# Side-chain replacements in an antibody Fv against an NlpC/P60 domain

A surface that mixes arginines with prolines and exposed loop backbone poses a double problem. A binder must make up for the water it strips from charged and polar groups, while also fitting closely against nonpolar rings and side-chain stems. The target here, a bacterial NlpC/P60 domain-containing protein, presents such a site.

Target sequence: MIIMGWNARAAGNWARSHAEPGPTNNCATYVRKAIQAGGVIVMNTRNAKDYGPMLEAAGFRRISSTQPARAGDVVVIQPYAGGHAAGHMAIYDGQDWYSDFKQRDFWGGPGYRSSRPAYQMYRKN

Starting Fv: VH: QVQLVQSGAEVKKPGASVKVSCKASGYTFTNYEMHWVRQAPGQGLEWVGWINFKNGRTFYAQKFRGRVTMTRDTSISTAYMELSRLRSDDTAVYYCARSDGRTDDDGFAYWGRGTLVTVSS VL: QAVLTQPPSVSGAPGQRVTISCTGSSSNIGAGGAVHWYQQLPGTAPKLLIYGNNKRPSGVPDRFSGSKSGTSASLAITGLQAEDEADYYCQSDDVFSQEDVFGGGTQLTVL

Structure prediction before any mutation:
């Protein structure tokens, strides 16, 4: 009776318990590790902006931004002009968005809040 | 016609707590974030934190963590800021403020008139 | 003191142009943080004057303008009028603290 499956709450719990006091430029690493704590392996890649295919290969699917966020949801946000080329990603724990830190809001940072670049939400059921 | 109506002035002793209210009118409040900003006499503006009126989430400036609590009551369109363990340098006018949009990057288009909190020994 | 640095005071004669600087850092304005400006008349709440670096709310005259470059921003007031005598504050947000941050304020005197 080994049942291997997605535990979205464990992923969110990992992100919350491992969050740094502030940004460390490690958003993709922290979100990948959170997903792995939820029982799912996501292939590593250098930049957050490129994680869409990695998440899909791990069984996440794209969801509409109009759907309310649920624990374990992941966002991949594209870079904005003048910002870090890697883009951004975060995971929702059911209450807050987490990258390498507990985010003030969905956007996580000043440049993302002001620019609101393209993004894609992902969910695994 | 958006209006933010704040509770009246308060005089407190050091160590006490104060709870300031901010009632919104003019359109549906539950979809907007409410910020709190204070200004000590003769001084500049200082951000205290915000509350998401839709889901009750808060984020506080580091300086106030552990002493400030923000809440809201959606049924009466009212936000609250409570500051505990008051000290004399908490004497300030406390404003509620919000943007016209759905994010805080639009600046604070609407302000209450402010609530003077005086802390004296 | 204030996270964003503004000159404490500026002055100008009626009809003249004045500018008010707002100097931040790589962690706020330089990290893409939008800059907002507020006018505060004595005894009143601040009033939004400029948002999103250079946008004016309805009702703000076009003689007020804002700009942003690098880690700094500027508010320009042309055609200076007596009613412009007020305190002016810039605002942005900071990537590390995640807080909204204000300048220390600039007192504008109309001579």
């Amino acid at each position: 009776m080994i049942i291997m499956g997605w535990n979205a709450r464990a992923a969110g719990n990992w992100a919350r318990s491992h969050a740094e006091p502030g940004p460390t430029n490690n958003c993709a690493t922290y979100v990948r590790k959170a997903i792995q704590a939820g029982g799912v392996i996501v292939m590593n890649t250098r930049n957050a902006k490129d994680y869409g295919p990695m998440l899909e290969a791990a069984g996440f699917r794209r969801i509409s931004s109009t759907q309310p966020a649920r624990a374990g949801d992941v966002v991949v946000i594209q870079p904005y002009a003048g910002g870090h080329a890697a883009g951004h990603m975060a995971i929702y724990d059911g209450q807050d968005w987490y990258s390498d830190f507990k985010q003030r809001d969905f956007w996580g940072g000043p440049g993302y809040r002001s620019s609101r670049p393209a993004y894609q939400m992902y969910r695994k059921n | 016609q958006v209006q933010l109506v704040q509770s009246g002035a308060e005089v407190k002793k050091p160590g006490a707590s104060v709870k300031v209210s901010c009632k919104a009118s003019g359109y549906t409040f539950t979809n907007y974030e409410m910020h709190w900003v204070r200004q000590a006499p003769g001084q500049g503006l200082e951000w205290v934190g915000w509350i998401n009126f839709k889901n009750g989430r808060t984020f506080y400036a580091q300086k106030f963590r552990g002493r400030v609590t923000m809440t809201r009551d959606t049924s009466i369109s009212t936000a609250y800021m409570e500051l505990s363990r008051l000290r004399s340098d908490d004497t300030a006018v406390y404003y509620c403020a919000r943007s016209d949009g759905r994010t805080d990057d639009d600046g604070f288009a609407y302000w209450g008139r402010g609530t003077l909190v005086t802390v004296s020994s | 003191q204030a996270v964003l640095t503004q000159p404490p005071s500026v002055s100008g004669a009626p009809g003249q142009r004045v500018t008010i600087s707002c100097t931040g850092s790589s962690s706020n304005i330089g990290a893409g943080g939008a800059v907002h400006w507020y006018q505060q008349l004595p005894g009143t709440a601040p009033k939004l004057l400029i948002y999103g670096n250079n946008k004016r709310p309805s009702g703000v005259p076009d003689r007020f303008s804002g700009s942003k470059s690098g880690t700094s921003a500027s508010l320009a007031i042309t055609g200076l009028q007596a009613e412009d005598e007020a305190d002016y504050y810039c605002q942005s947000d900071d990537v590390f603290s995640q807080e909204d941050v204000f300048g220390g304020g600039t007192q504008l005197t109309v001579l």

Binding outcomes rest on assessments of predicted interfaces, so structures and outcomes alike are computed, not measured. The designs form a ranked series of variants, each made from and compared with the current lead, the best design up to that point. Numbering is sequential along each chain. Binder residues are marked heavy or light, and unmarked numbered residues belong to the target.

In the starting model, target Arg104 lies against heavy Trp47, heavy Trp50, heavy Phe59 and light Gln98, and forms a salt bridge with light Asp100. CDR-L1 and CDR-L3 meet the helical stretch carrying Pro110, Gly111, Arg113 and Ser114, while heavy Asp106 pairs with Arg116.

## The target helix and the Arg104 loop

The first design carries light G32Y in CDR-L1, where the glycine backbone hydrogen-bonds to Ser114. It is predicted to bind far worse than the starting Fv, which remains the current lead. No reliable pose emerges. Tyrosine may be too large for so close an approach to the helix, or the loop may need a conformation that favors glycine.

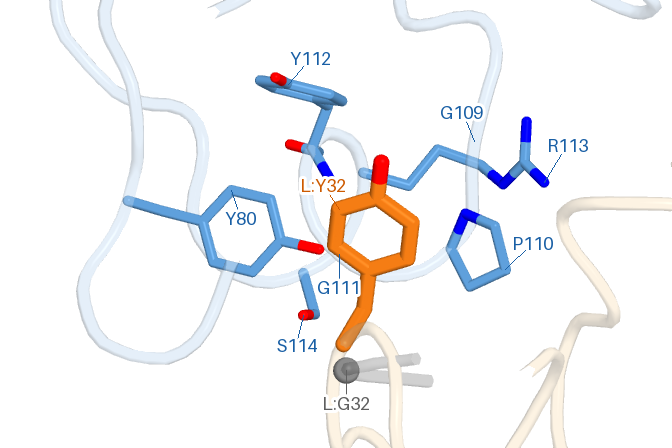
Light G32Y is overlaid on the earlier pose near Tyr80, Gly111 and Ser114, with the old residue gray, the new one orange and the target blue. Throughout, dashed lines are the polar contacts of just the one model drawn; the text follows the consensus of the predictions, so the two can differ.

Heavy R57L and F59D together alter CDR-H2, whose arginine rests against Asp96 and whose phenylalanine rests against Arg104. Predicted binding is far worse, and both are dropped. The Fv cannot be placed with confidence. Losing a positive charge near Asp96 and losing a ring beside Arg104 are both plausible causes, which this design cannot separate.

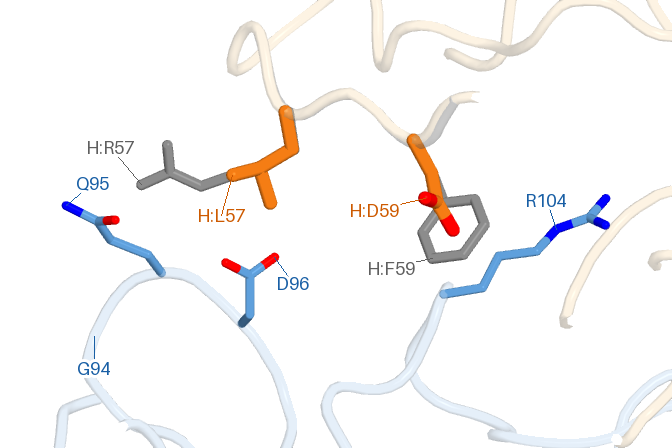
Heavy R57L and F59D are superimposed on the earlier pose beside Gln95, Asp96 and Arg104.

Light Q98V replaces a CDR-L3 glutamine that lies along Phe101, Gln103 and Arg104. Its side chain hydrogen-bonds to the backbone of Lys102 and Arg104, and its own backbone bonds to Arg104. The design is predicted to bind far worse and is set aside. Its pose is uncertain, but the short, nonpolar valine cannot reproduce the amide's hydrogen bonds, which probably hold this target loop against the Fv.

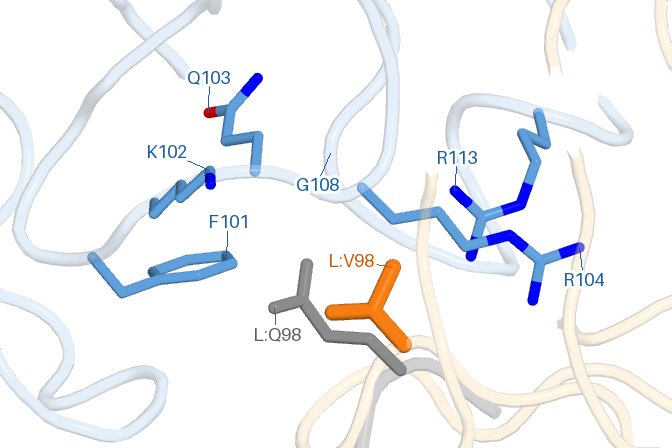
Light Q98V is placed on the earlier pose alongside Phe101, Lys102, Gln103 and Arg104.

The next design pairs heavy D105Q in CDR-H3 with light D93M in CDR-L3. Heavy Asp105 only grazes Ser114, whereas light Asp93 sits against Pro110 and forms a salt bridge with Arg113. This variant is predicted to bind far worse, so the current lead stands. There is no dependable model of the complex. The missing light-chain charge is the likelier cause, although neither replacement is tested alone.

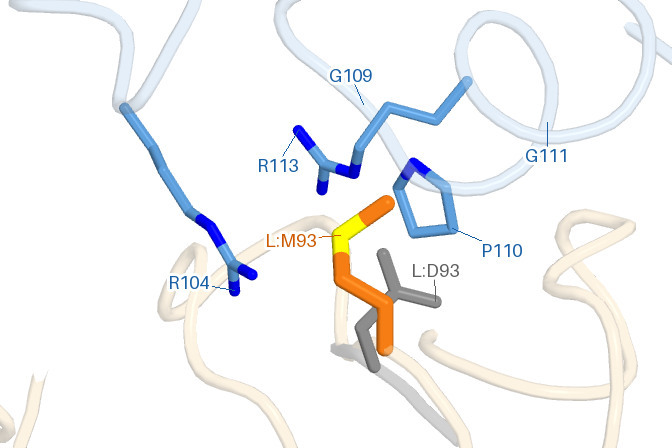
Light D93M is overlaid on the earlier pose near Arg104, Pro110 and Arg113.

## CDR-H3 and the Arg116 edge

Heavy T103Q lengthens a CDR-H3 side chain that makes only glancing contact with Arg116. Predicted binding is about the same, and the threonine stays. Glutamine likewise just brushes Arg116, suggesting that neither residue contributes much at this peripheral position.

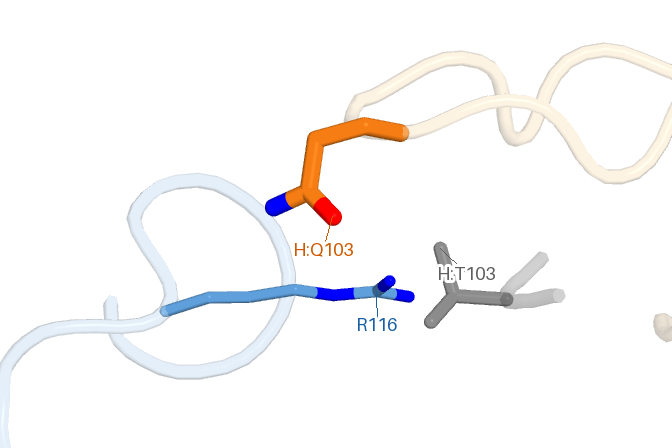
Heavy T103Q appears beside Arg116, with the earlier binder laid onto the new pose.

Heavy D104S and D105P remove adjacent aspartates that lie at the fringe of Arg113 and Ser114, respectively. The design is predicted to bind better and becomes the current lead. The proline now rests against Ser114 and the serine grazes Arg116, while heavy Asp106 loses its salt bridge to Arg116. Proline may stiffen the loop in a useful shape, and shedding poorly paired charges may lower the cost of displacing water, but neither replacement can be credited individually.

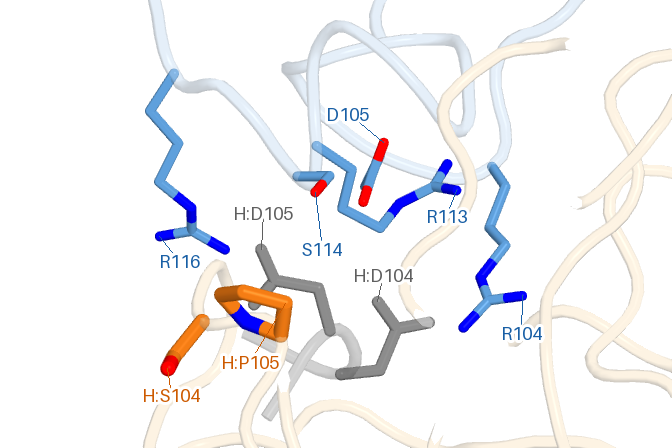
Heavy D104S and D105P are shown with Arg113, Ser114 and Arg116.

## Contacts around Arg104 and the adjoining helix

Heavy F59W enlarges the ring beside Arg104, and light G33N, in the same design, adds a side chain to a CDR-L1 glycine that skims Pro110 and Gly111. The combination is predicted to bind far worse and is not kept. Tryptophan reaches Lys102 as well as Arg104, and asparagine meets Pro110, but the pose shifts. Light Phe96 gains contact with Gly22, while light Ala31 loses its backbone hydrogen bond to Tyr80 and light Val95 leaves Pro110. Added bulk at either site could be displacing the Fv.

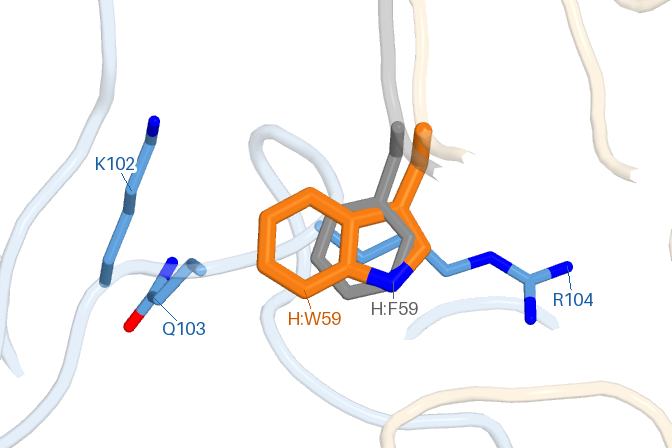
Heavy F59W is shown near Lys102, Gln103 and Arg104.

Heavy F59N exchanges the same phenylalanine on Arg104 for a small amide. It is predicted to bind much worse, leaving the current lead unchanged. Asparagine scarcely reaches Arg104, which also loses its contact with heavy Trp47 and its hydrogen bond to the light Gln98 backbone. A new hydrogen bond from heavy Ser104 to Arg116 and a contact between light Val95 and Pro23 apparently do not compensate. The ring probably helps hold Arg104 among its other partners.

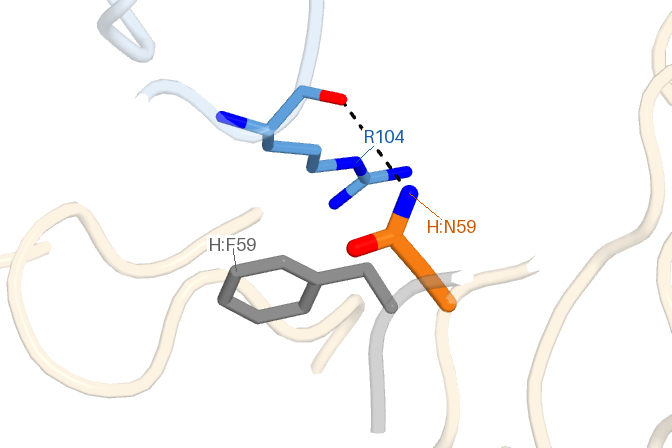
Heavy F59N is drawn next to Arg104.

Another design combines heavy S104E with light D93K. The serine is in marginal contact with Arg116, and the aspartate lies on Pro110 and pairs with Arg113. Predicted binding is far worse, and neither replacement is carried forward. No trustworthy pose is available. Lysine would put a positive charge next to Arg113, making repulsion a likely cause, though the glutamate may also contribute.

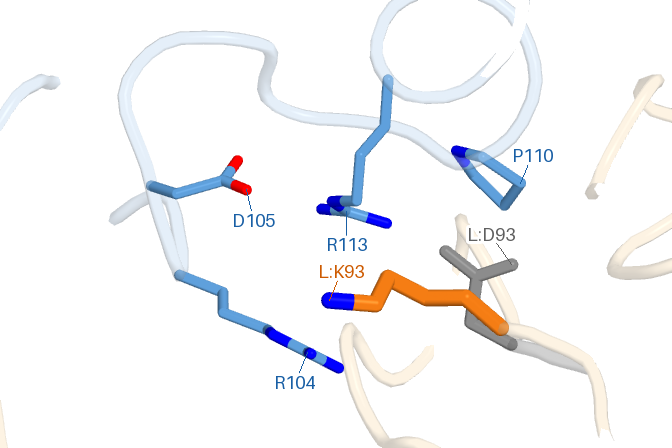
Light D93K is superimposed on the earlier pose near Arg104, Pro110 and Arg113.

Heavy S104T adds a methyl group to the serine that grazes Arg116. The design is predicted to bind about as well as the current lead, which keeps its serine. Threonine makes no persistent contact with the target, so little seems to depend on the choice between these small hydroxyl side chains.

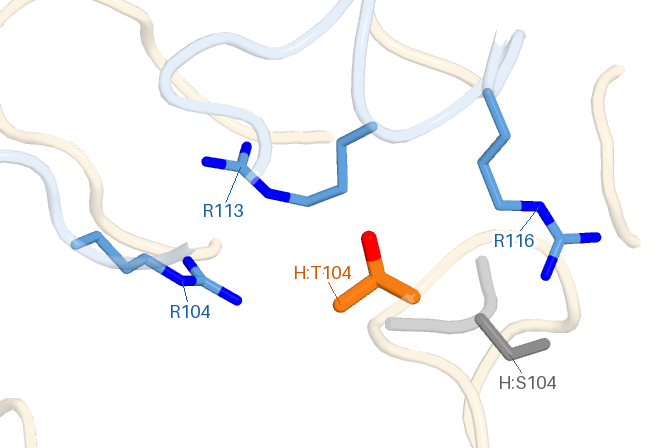
Heavy S104T is shown with target Arg104, Arg113 and Arg116.

Light Q98P replaces the glutamine that lies along Phe101, Gln103 and Arg104 and hydrogen-bonds with Lys102 and Arg104. This design is predicted to bind far worse and is discarded. Its placement on the target is unresolved. Proline lacks both the side-chain amide and a backbone NH, and it may also bend CDR-L3. Together with the valine result, this points to the glutamine's hydrogen bonds as an anchor.

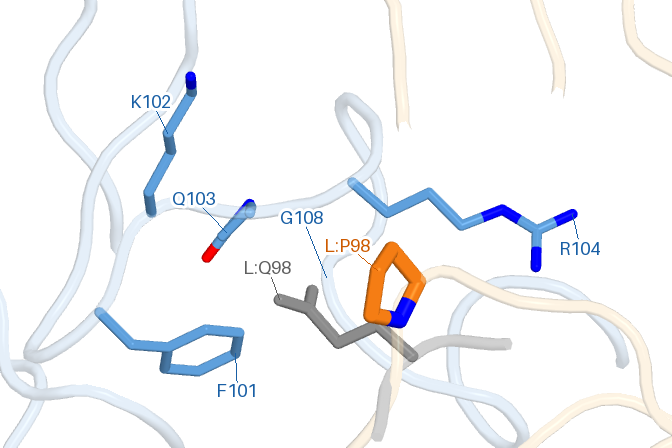
Light Q98P is laid onto the earlier pose beside Phe101, Lys102, Gln103 and Arg104.

Heavy F59W is next made alone, again replacing the phenylalanine against Arg104. The design is predicted to bind better and takes over as the current lead. Tryptophan spans Lys102, Gln103 and Arg104, although heavy Pro105 loses its contact with Ser114. The broader ring probably preserves a flat face for the arginine while covering more of the loop. The earlier paired result therefore seems to stem from light G33N, alone or in combination with the tryptophan.

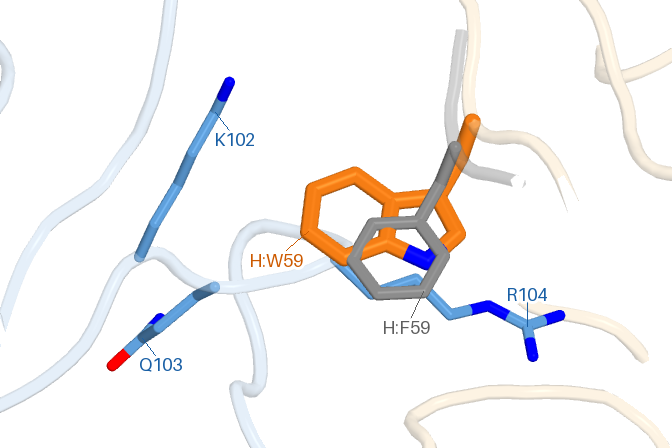
Heavy F59W, as a single replacement, appears with Lys102, Gln103 and Arg104.

## CDR-L3 at Pro110 and the neighboring CDR-H2

Light D93F and V95Y introduce aromatic rings at two positions that rest on Pro110, the aspartate also pairing with Arg113. The design is predicted to bind far worse and is not retained. Both rings contact Pro110, with phenylalanine also reaching Arg104 and tyrosine Pro23, but the salt bridge is gone and the Fv moves. Heavy Trp50 now meets target Asp105, heavy Pro105 meets Ser114, and heavy Arg57 hydrogen-bonds to the Gln95 backbone. Hydrogen bonds are lost between the light Gly32 backbone and Ser114, and between light Gln98 and the Lys102 backbone. The added contacts appear to be a poor exchange for these polar links, though each replacement's share is unknown.

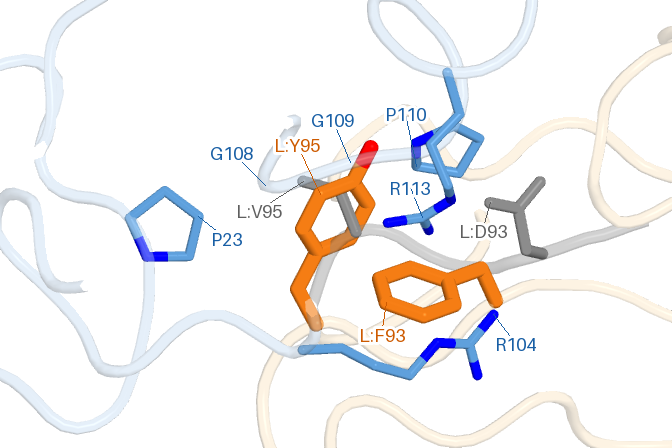
Light D93F and V95Y are shown among Pro23, Arg104, Pro110 and Arg113.

Light V95E puts an acidic side chain in place of the valine on Pro110. Predicted to bind better, this design becomes the current lead. Glutamate still lies against Pro110 and gains no new partner, so the contacts do not explain the result. Longer-range attraction to this arginine-rich site is one possibility.

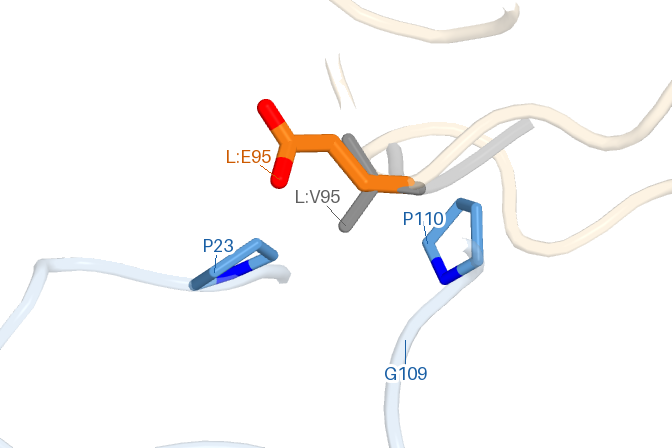
Light V95E is drawn with Pro23, Gly109 and Pro110.

Light D93L swaps the aspartate that contacts Pro110 and Arg113 for a nonpolar residue of similar shape. Predicted binding is far worse, so the aspartate stays. Leucine keeps the Pro110 contact but cannot form the salt bridge, and the backbone hydrogen bond between light Ala31 and Gly111 also disappears. This single replacement suggests that the carboxylate is what matters, consistent with the paired designs carrying methionine, lysine or phenylalanine here.

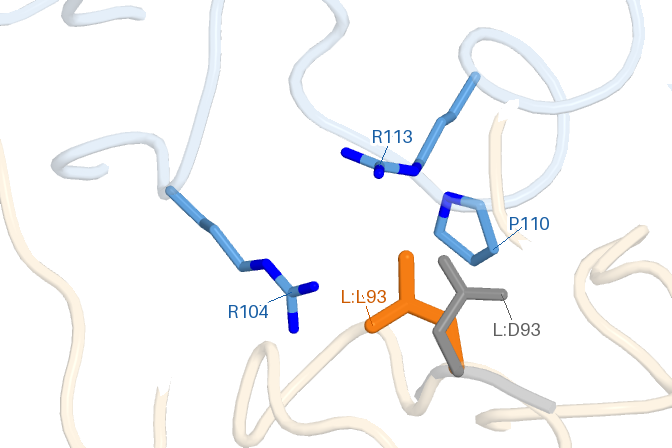
Light D93L appears near Arg104, Pro110 and Arg113.

Heavy W59D and light D94A replace the tryptophan covering Lys102, Gln103 and Arg104 and a CDR-L3 aspartate that only brushes Pro110. The design is predicted to bind much worse, and the current lead is kept. The complex cannot be modelled reliably. Loss of the ring is the more likely cause, given the result with heavy F59N, but an effect of the alanine cannot be excluded.

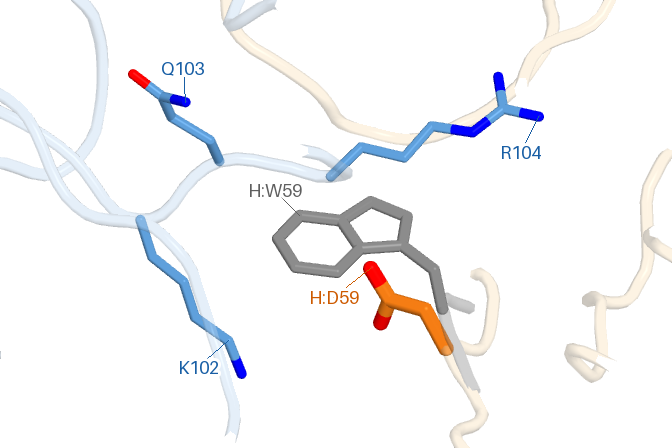
Heavy W59D is overlaid on the earlier pose beside Lys102, Gln103 and Arg104.

## The whole interface

The best design of the series carries heavy F59W, D104S and D105P together with light V95E, and it is predicted to bind far better than the starting Fv.

Final Fv: VH: QVQLVQSGAEVKKPGASVKVSCKASGYTFTNYEMHWVRQAPGQGLEWVGWINFKNGRTWYAQKFRGRVTMTRDTSISTAYMELSRLRSDDTAVYYCARSDGRTSPDGFAYWGRGTLVTVSS VL: QAVLTQPPSVSGAPGQRVTISCTGSSSNIGAGGAVHWYQQLPGTAPKLLIYGNNKRPSGVPDRFSGSKSGTSASLAITGLQAEDEADYYCQSDDEFSQEDVFGGGTQLTVL

Its interface is modelled with confidence. In this model heavy Arg57 forms a salt bridge with Asp96 and hydrogen-bonds to the backbone of Gln103 and Arg104. Heavy Ser104 hydrogen-bonds to Arg116 and heavy Pro105 rests on Arg113, although these CDR-H3 contacts vary across the series. The light Ala31 backbone bonds to Tyr80 and Gly111, and light Phe96 lies on Pro23.

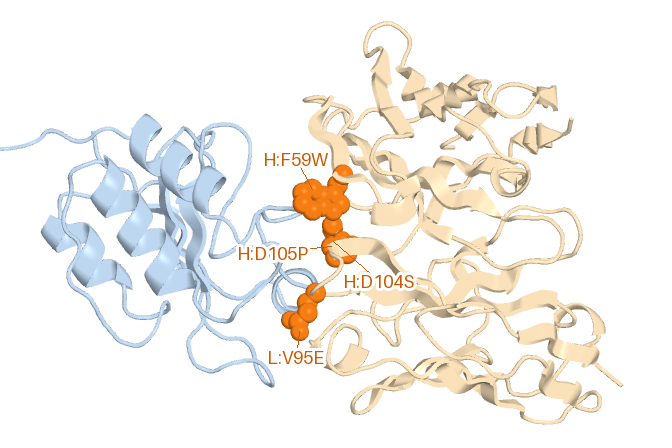
The final complex is shown with the target pale blue, the binder pale orange and the side chains that differ from the start as orange spheres.

The predictions favor a binder that surrounds Arg104 with aromatic rings at heavy positions 47, 50 and 59 and answers its charge with light Asp100. Of the residues tried at heavy 59, tryptophan does best. They also favor glutamine at light 98 to bond with the target's loop backbone, and aspartate at light 93 to pair with Arg113. At the edges, they prefer glutamate at light 95 and a small hydroxyl residue followed by proline at heavy 104 and 105, while heavy 103 accepts either threonine or glutamine.

The same predictions argue against small polar residues at heavy 59, removal of the amide at light 98, and loss or reversal of the charge at light 93. Bulk at light Gly32, and probably at light Gly33, is also best avoided, since CDR-L1 approaches the target helix closely through its backbone.